# A nanobody on the helices of FliT

The surface this nanobody covers on FliT, a flagellar protein from Selenomonas, is mostly helical. At one end lies a patch of leucines bordered by polar side chains, and at the other a cluster of glutamates and aspartates. The binder's CDR2 loop sits on the leucine patch, while CDR3 reaches toward the acidic edge.

Target sequence: MSAELTKAKANWQLYYTLTQEMLKFIDRDDVDEFLELEQQRSELVERMKALPETEDYRKTAECQELVQKIKPLDMQVVYKAKAWLNRSRQQNATVHAYDIQGVNKLGNIFNKKY

Starting nanobody: QVQLVESGGGSVQAGGSLRLSCVASGDISSIKPVGWFRQAPGKEREGVAALFIETGLPYYADSVKGRFTVSLDNAKNTVYLQMNSLKPEDTALYYCAAADGPFFSLRRWDRVDYWGQGTQVTVSA

Backbone model:
Amino acid sequence: MSAELTKAKANWQLYYTLTQEMLKFIDRDDVDEFLELEQQRSELVERMKALPETEDYRKTAECQELVQKIKPLDMQVVYKAKAWLNRSRQQNATVHAYDIQGVNKLGNIFNKKY
Amino acid sequence: QVQLVESGGGSVQAGGSLRLSCVASGDISSIKPVGWFRQAPGKEREGVAALFIETGLPYYADSVKGRFTVSLDNAKNTVYLQMNSLKPEDTALYYCAAADGPFFSLRRWDRVDYWGQGTQVTVSA
């Protein structure tokens, strides 16, 4: 595996890891950490979009299996963030890092062709 | 065992620059995040900057964004902190930090598994 393809694989795996950590923190109502992780995940997505090998790795069976694990986690992040927003909206809490389009993060990666 | 050894601390006037180095050795194959924390006298230890080793993705405390850059030289097992536009508020003992777990927060230090001995940075007005 080339160094660039190895980097692409590592980026996809980090996306999965960050999404798992985001769920742990939102489950504990640790909003500050959740928002920091969302910022980091957003930065990761930009790096993934800038690396042509991101798409090459996405086509592998290994990555397709990983994406199937990521999708339900992204959906859970959106669901739980909406529940948190509903509980806290009277406090005028801002969820700027919260993207209700959690699936859009994956869509941004998949829809952006090289 | 993981050993982290810092260097590069010193005294500088406000607006100046310093570059910190941290050499990692020992059983480092499981290390995932690596970075820098600092502690000013009478204050809690706080995260400054870190990166994920496999991806090179950096992350920063808000107070240092745009001024500090964390980077990694894998061949030398060395993580750097380039500190520009230094302010007196940056005066602190700077610690190299690493973890076996997948992530540590810059807002909390309890997920850090390995610490260096610290290197002093002093910024005079």
């Amino acid at each position: 595996m080339s160094a660039e393809l190895t980097k692409a694989k590592a980026n996809w795996q980090l996306y999965y890891t960050l999404t798992q950590e985001m769920l742990k923190f939102i489950d504990r109502d640790d909003v500050d950490e959740f928002l920091e992780l969302e910022q980091q995940r957003s930065e990761l997505v930009e790096r993934m979009k800038a690396l042509p090998e991101t798409e090459d790795y996405r086509k592998t069976a290994e990555c397709q299996e990983l994406v199937q694990k990521i999708k339900p986690l992204d959906m859970q992040v959106v669901y739980k963030a909406k529940a948190w927003l509903n509980r806290s909206r009277q406090q005028n809490a801002t969820v700027h890092a919260y993207d209700i389009q959690g699936v859009n993060k994956l869509g941004n990666i998949f829809n952006k062709k090289y | 065992q993981v050993q982290l050894v810092e260097s590069g601390g010193g005294s500088v006037q406000a607006g100046g620059s310093l570059r910190l180095s941290c050499v990692a050795s020992g059983d480092i194959s499981s290390i995932k995040p690596v970075g820098w924390f600092r502690q000013a006298p009478g204050k809690e230890r706080e995260g400054v900057a870190a990166l994920f080793i496999e991806t090179g993705l950096p992350y920063y405390a808000d107070s240092v964004k745009g001024r500090f850059t964390v980077s990694l030289d894998n061949a030398k097992n060395t993580v750097y902190l380039q500190m520009n536009s230094l302010k007196p508020e940056d005066t602190a003992l700077y610690y190299c930090a690493a973890a076996d777990g997948p992530f540590f927060s810059l807002r909390r230090w309890d997920r850090v598994d390995y610490w260096g001995q610290g290197t002093q940075v002093t910024v005079s007005a």

Residues are numbered sequentially along each chain, not by an antibody scheme. All the structures and outcomes here are computed, with predicted complexes judged at their interface, and nothing is measured. Each mutant is built on the current lead and compared with it.

## From the leucine patch to the acidic edge

Carrying Thr55Val, the binder is predicted to bind more weakly than the starting design. In CDR2, Thr55 rests against the target's Ala10, Asn11 and Leu14, and its backbone hydrogen-bonds to Lys7. Valine, similar in shape, keeps the packing but not that bond. The binder's Arg111 also loses its salt bridge to the target's Glu21, suggesting a wider shift.

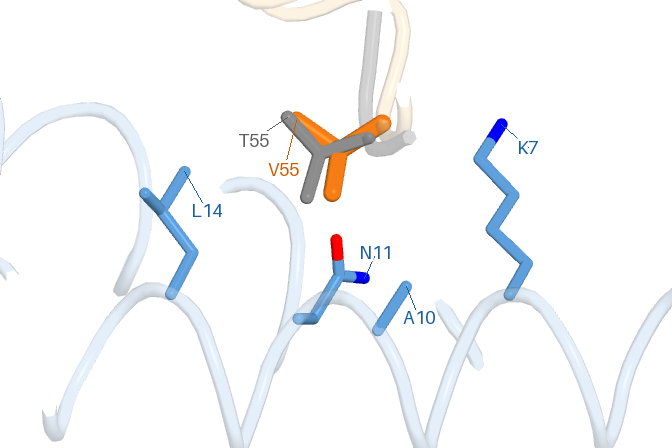
Thr55Val beside the target's Lys7, Ala10, Asn11 and Leu14, with the old side chain gray, the new one orange and target residues blue. Dashes in these pictures mark polar contacts in a single prediction; the text counts only contacts that most of the models share.

The CDR3 mutant Leu106Arg with Arg111Asn is classed as sharply reducing predicted affinity. Leu106 only grazes the target's Glu36, while Arg111 pairs with Glu21 despite the like charge of Arg28 nearby. Asparagine cannot form that salt bridge, but with no reliable pose for the mutant, either swap could be responsible.

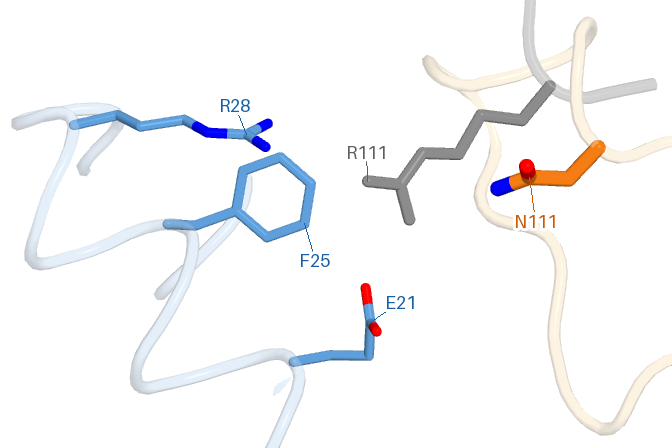
Arg111Asn with the target's Glu21, Phe25 and Arg28.

For the Leu57Ile and Arg111Gln variant, we'd expect much weaker binding than the lead's. Leu57 nestles among the target's Leu14, Glu43, Leu44 and Arg47. Isoleucine branches closer to the backbone and may fit poorly there, while glutamine removes the charge facing Glu21. No dependable complex emerges.

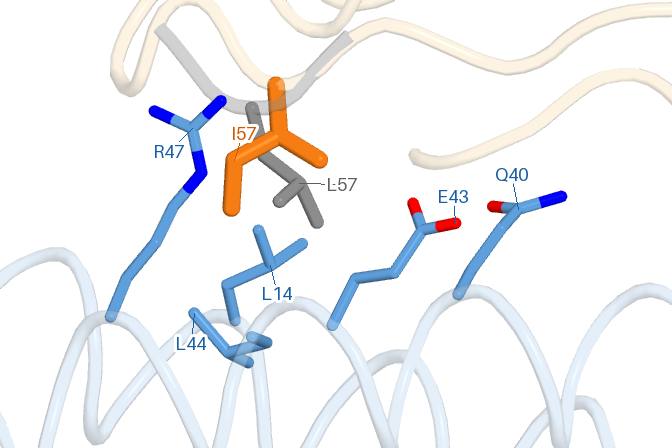
Leu57Ile among the target's Leu14, Gln40, Glu43, Leu44 and Arg47.

With Leu57Phe alone, the binder is probably far weaker, and its placement becomes uncertain. Phenylalanine is still hydrophobic, so the likely trouble is shape: a broad, rigid ring may not fit where leucine does.

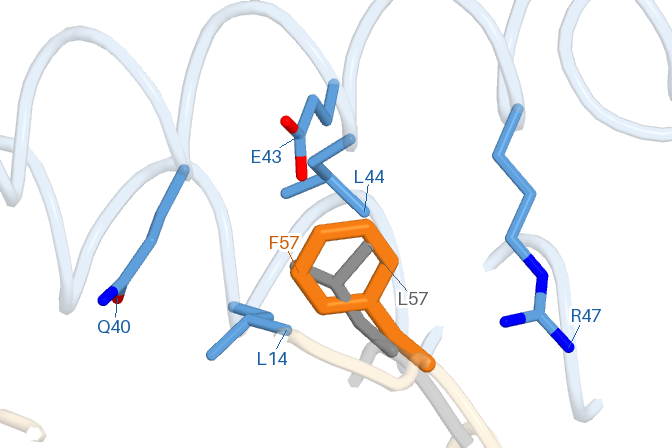
Leu57Phe among the target's Leu14, Gln40, Glu43, Leu44 and Arg47.

Phe103His with Ser105Lys registers as a large loss of predicted affinity. In CDR3, Phe103 leans on the target's Leu37 and Ser105 hydrogen-bonds to Glu33. The mutant cannot be placed reliably. Histidine may be too polar for the leucine, or lysine too long for serine's spot, however suitable its charge looks.

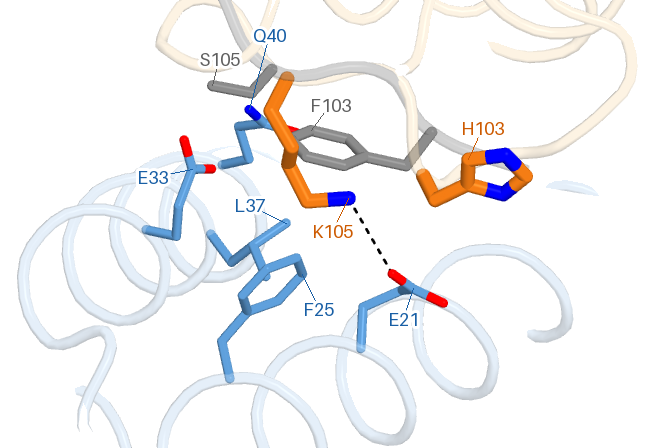
Phe103His and Ser105Lys near the target's Phe25, Glu33 and Leu37.

From Phe52Trp, Arg107Leu and Arg108Tyr together, we'd expect much weaker binding. The first swap enlarges a ring that touches the target's Leu14. The others remove salt bridges, from Arg107 to the target's Asp32 and Glu36 and from Arg108 to Asp30. No convincing pose remains to tell these effects apart.

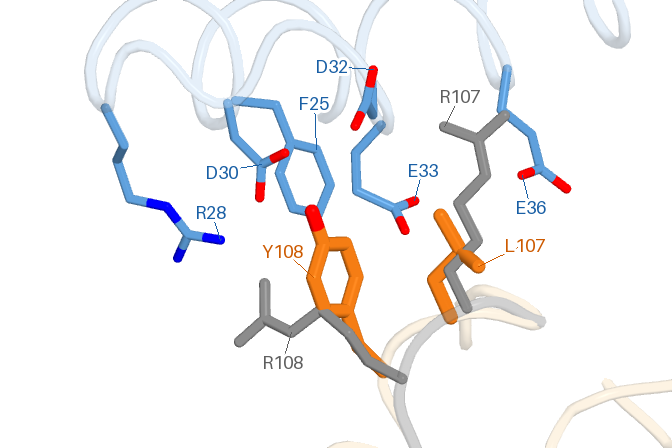
Arg107Leu and Arg108Tyr, laid onto the lead's pose, near the target's Asp30, Asp32 and Glu36.

## The Ala10 corner and the Glu36 side

Carrying Thr55Glu, the binder is probably much weaker than the lead, and it has no settled pose. A long, charged side chain plausibly sits badly where compact threonine meets the target's Ala10 and Leu14, even with Lys7 close by.

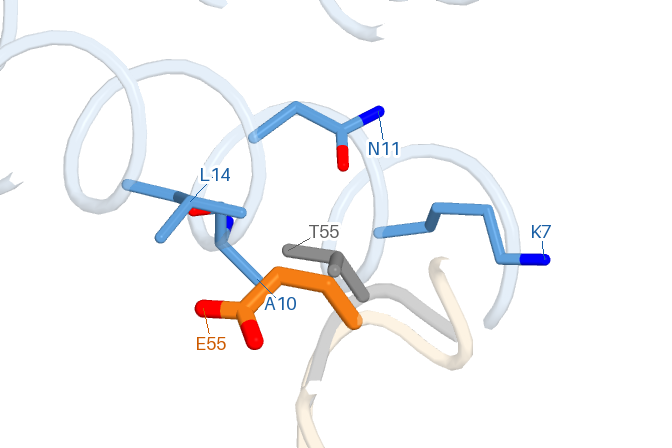
Thr55Glu beside the target's Lys7, Ala10, Asn11 and Leu14.

Arg107Asn is classed as enhancing predicted affinity. Arginine's salt bridges to the target's Asp32 and Glu36 go, and asparagine only brushes Glu36. The binder's Ser105, Arg108 and Arg111 lose polar links too. Packing spreads, however: Phe52 reaches the target's Leu18, Pro102 reaches Glu21 and Phe103 reaches Glu36. The shorter side chain may let the loops settle more snugly. This mutant becomes the current lead.

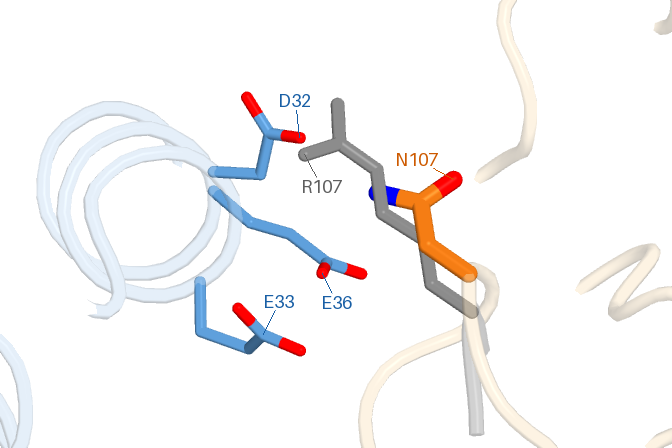
Arg107Asn with the target's Asp32, Glu33 and Glu36.

For Thr55Val on this new background, we'd expect far weaker binding than the lead's. Threonine now packs against the target's Ala10 and Leu14, and with valine the pose is no longer trustworthy. Those contacts don't explain so large an effect.

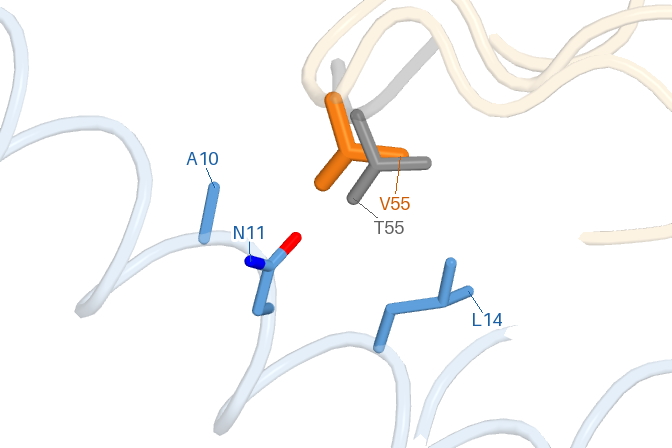
Thr55Val beside the target's Ala10, Asn11 and Leu14.

With Ile53Val, Thr55Val and the reversion Asn107Arg, the binder is probably weaker than the lead. Position 53 has no lasting target contact either way. Val55 covers the target's Ala10, Asn11 and Leu14 and makes a backbone hydrogen bond to Arg47. But the restored arginine only skims Asp32 and Glu36, and the binder's Leu57 loses touch with Leu14.

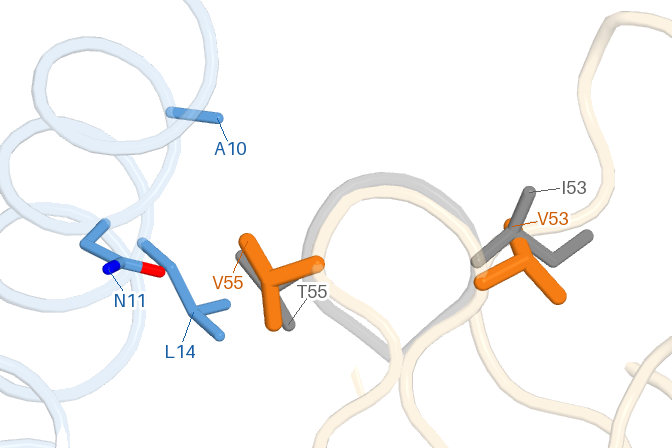
Ile53Val and Thr55Val with the target's Ala10, Asn11 and Leu14.

## The aromatic core and its neighbors

The mutant combining Gly56Ala, Phe103Met and Asn107Gln counts as strongly affinity-reducing in the prediction, with no clear pose. In the lead, Phe103 lies against the target's Phe25, Glu36 and Leu37, a surface that flexible methionine may cover less well. The other swaps add bulk at light contacts with Arg47 and Glu36, and could also contribute.

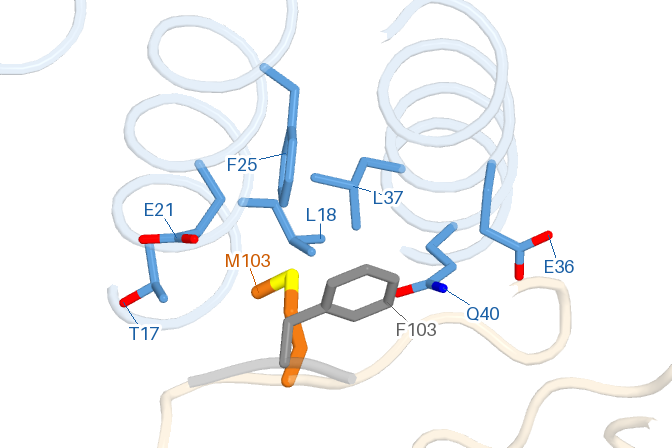
Phe103Met near the target's Phe25, Glu36 and Leu37.

For the Phe52Tyr, Thr55Val and Phe104Met variant, we'd expect stronger binding than the lead's. Tyr52 keeps the ring's packing on the target's Leu14, Leu18 and Gln40, and adds a hydrogen bond to Gln40. Val55 stays on Ala10 and Leu14, its backbone bonding to Arg47. Met104 grazes Glu36, where phenylalanine had no regular contact. The binder's Asn107 now hydrogen-bonds to Glu36, Glu54 packs against Ala10, and Phe103 against Glu33.

Since Thr55Val alone fares badly on the same lead, one or both of its companions apparently make the difference. All three swaps carry forward.

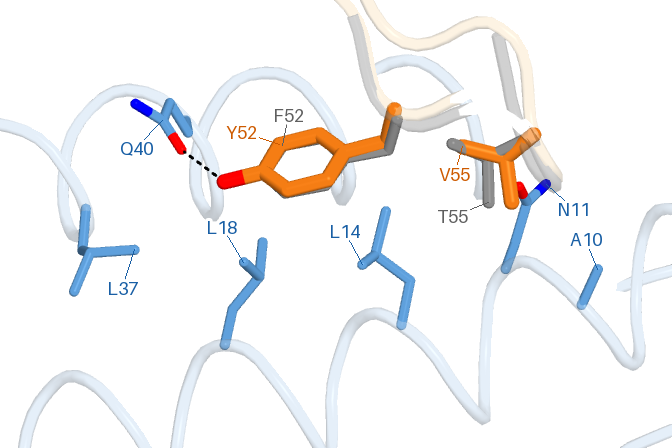
Phe52Tyr and Thr55Val with the target's Ala10, Leu14, Leu18 and Gln40.

Carrying Tyr52Phe, Gly56Glu and Leu106Val, the binder is probably far weaker than this lead and cannot be positioned with confidence. Position 52 gives up the hydroxyl suited to the target's Gln40. Gly56 and Leu106 bond to Arg47 and Glu36 through their backbones, so new side chains there may disturb the loops' shapes.

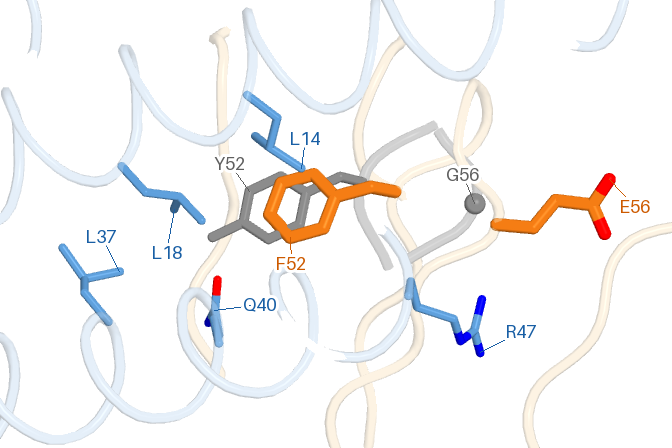
Tyr52Phe and Gly56Glu with the target's Leu14, Leu18, Gln40 and Arg47.

Val55Asp with Tyr59Arg and Leu106Ile falls in the class of large predicted affinity losses. Aspartate brings charge to the target's nonpolar Ala10 and Leu14, echoing the earlier glutamate. Arginine replaces a ring resting on Gln40, and isoleucine adds branching beside the backbone bond to Glu36. Without a credible pose, these remain possible causes.

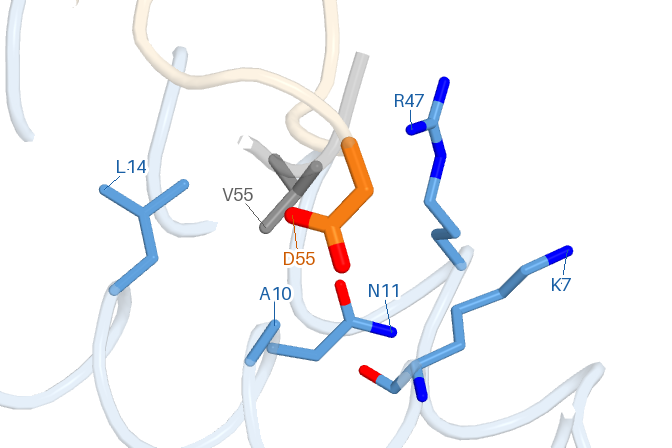
Val55Asp, laid onto the lead's pose, beside the target's Ala10, Leu14 and Arg47.

For Tyr52Asn with Gly56Arg, we'd expect binding well below the lead's. Asn52 hardly reaches the target's Leu14 and loses tyrosine's contacts with Leu18 and Gln40. Arg56 keeps the backbone bond to Arg47 but brings a like charge toward it. The binder's Leu57 slips off Arg47, and Phe103 moves from Phe25 toward Leu18 and Glu21, perhaps into space the tyrosine has left.

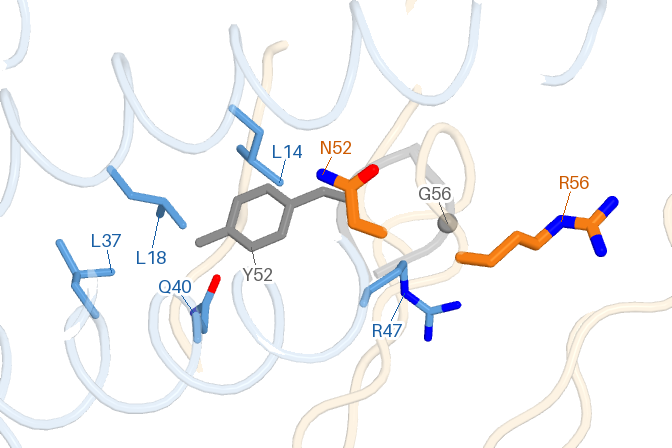
Tyr52Asn and Gly56Arg with the target's Leu14, Leu18, Gln40 and Arg47.

## Along the loops, facing in and out

With just Leu106Ala, the binder is predicted to be much weaker. The backbone hydrogen bond to the target's Glu36 survives, but contacts shift elsewhere. Despite some new ones in CDR3, Tyr52 leaves the target's Leu18, Glu54 leaves Ala10 and Pro102 leaves Glu21. Leucine's side chain may therefore brace the loop, and with it the whole binding pose.

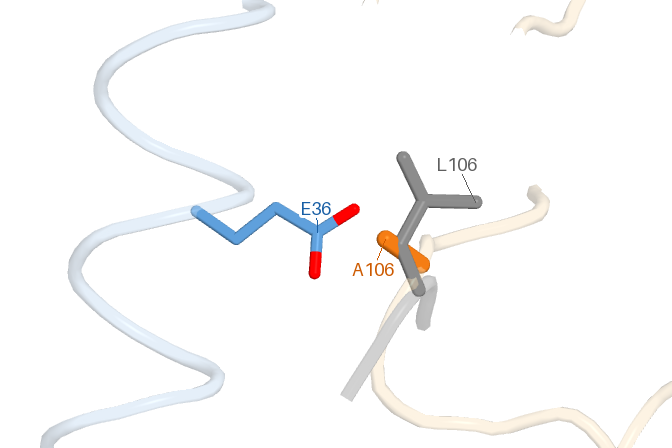
Leu106Ala beside the target's Glu36.

The Tyr52Trp and Tyr59Glu mutant rates as heavily reducing predicted affinity and finds no reliable pose. Both tyrosines contact the target's Gln40. Tryptophan may be too bulky beside Leu14 and Leu18, while glutamate trades a ring for negative charge near an already acidic helix.

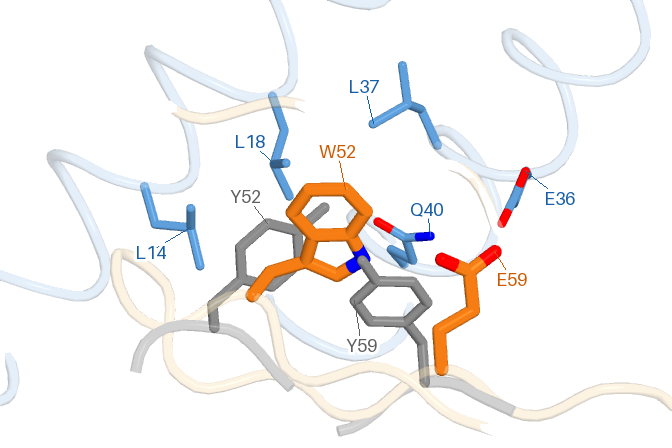
Tyr52Trp and Tyr59Glu, laid onto the lead's pose, near the target's Leu14, Leu18 and Gln40.

For Leu57Tyr with Ser105Tyr, we'd expect far weaker binding, again with an uncertain pose. Tyrosine may crowd leucine's niche by the target's Leu44 and Arg47, as phenylalanine seems to. A second ring replaces the small serine that hydrogen-bonds to Glu36 in this lead.

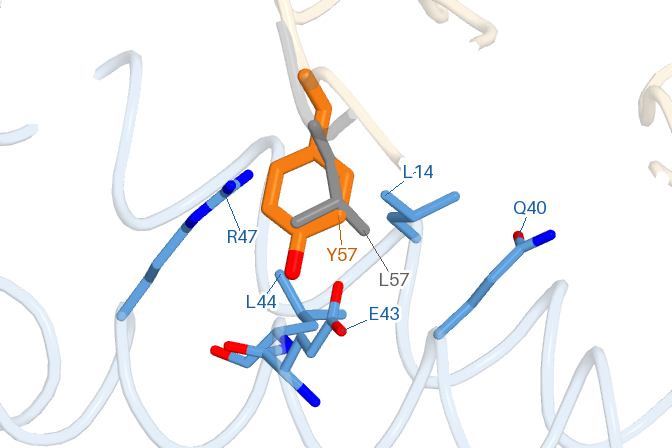
Leu57Tyr among the target's Leu14, Gln40, Glu43, Leu44 and Arg47.

Carrying Pro33Val in CDR1 and Ala99Val in CDR3, the binder is probably stronger than the lead. Neither position keeps up any contact with the target, before or after. Yet the binder's Phe103 gains packing on the target's Gln40, and Arg111 gains a salt bridge to Glu33. The valines may support the loops from behind, though their separate roles are unknown. Both are kept.

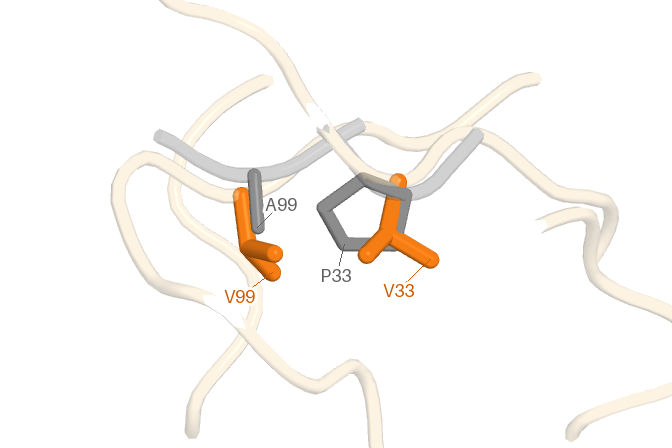
Pro33Val and Ala99Val, with no target residue close enough to be drawn.

## The whole interface

That last mutant is the best design overall, predicted to bind far more strongly than the start and with a confidently modelled interface. It carries Pro33Val, Phe52Tyr, Thr55Val, Ala99Val, Phe104Met and Arg107Asn.

Final nanobody: QVQLVESGGGSVQAGGSLRLSCVASGDISSIKVVGWFRQAPGKEREGVAALYIEVGLPYYADSVKGRFTVSLDNAKNTVYLQMNSLKPEDTALYYCAAVDGPFMSLNRWDRVDYWGQGTQVTVSA

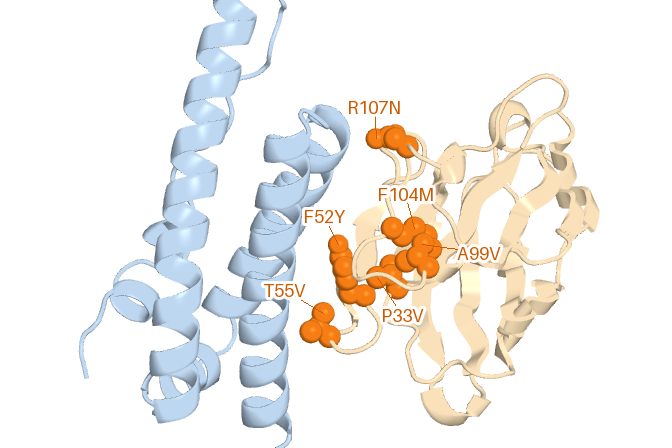
The final complex, with the target pale blue, the binder pale orange and side chains that differ from the start as orange spheres.

On the leucine patch, the predictions favor close-fitting side chains. Binder position 52 suits tyrosine, whose ring covers the target's Leu14 and Leu18 while it hydrogen-bonds to Gln40, also touched by Tyr59. Position 55 wants a compact, uncharged residue against Ala10 and Leu14, with valine's value depending on its background. Gly56 offers its backbone to Arg47, and Leu57 fits against Glu43, Leu44 and Arg47.

In CDR3, they favor Pro102 against the target's Thr17 and Glu21, and the ring of Phe103 across Phe25, Leu37 and their neighbors. Glu36 takes hydrogen bonds from small, polar Ser105 and Asn107 and from the backbone of Leu106. Arg108 and Arg111 supply positive charge for Glu33, with Arg111 also reaching Asp30.

The clearest things to avoid, by these predictions, are a ring at 57, an acid at 55 and trimming Leu106 to alanine. Tryptophan at 52 and replacements for Gly56 or Phe103 also look risky, though they appear only alongside other swaps. Even at the acidic edge, more positive charge is not always favored: at 107, neutral asparagine is preferred to arginine.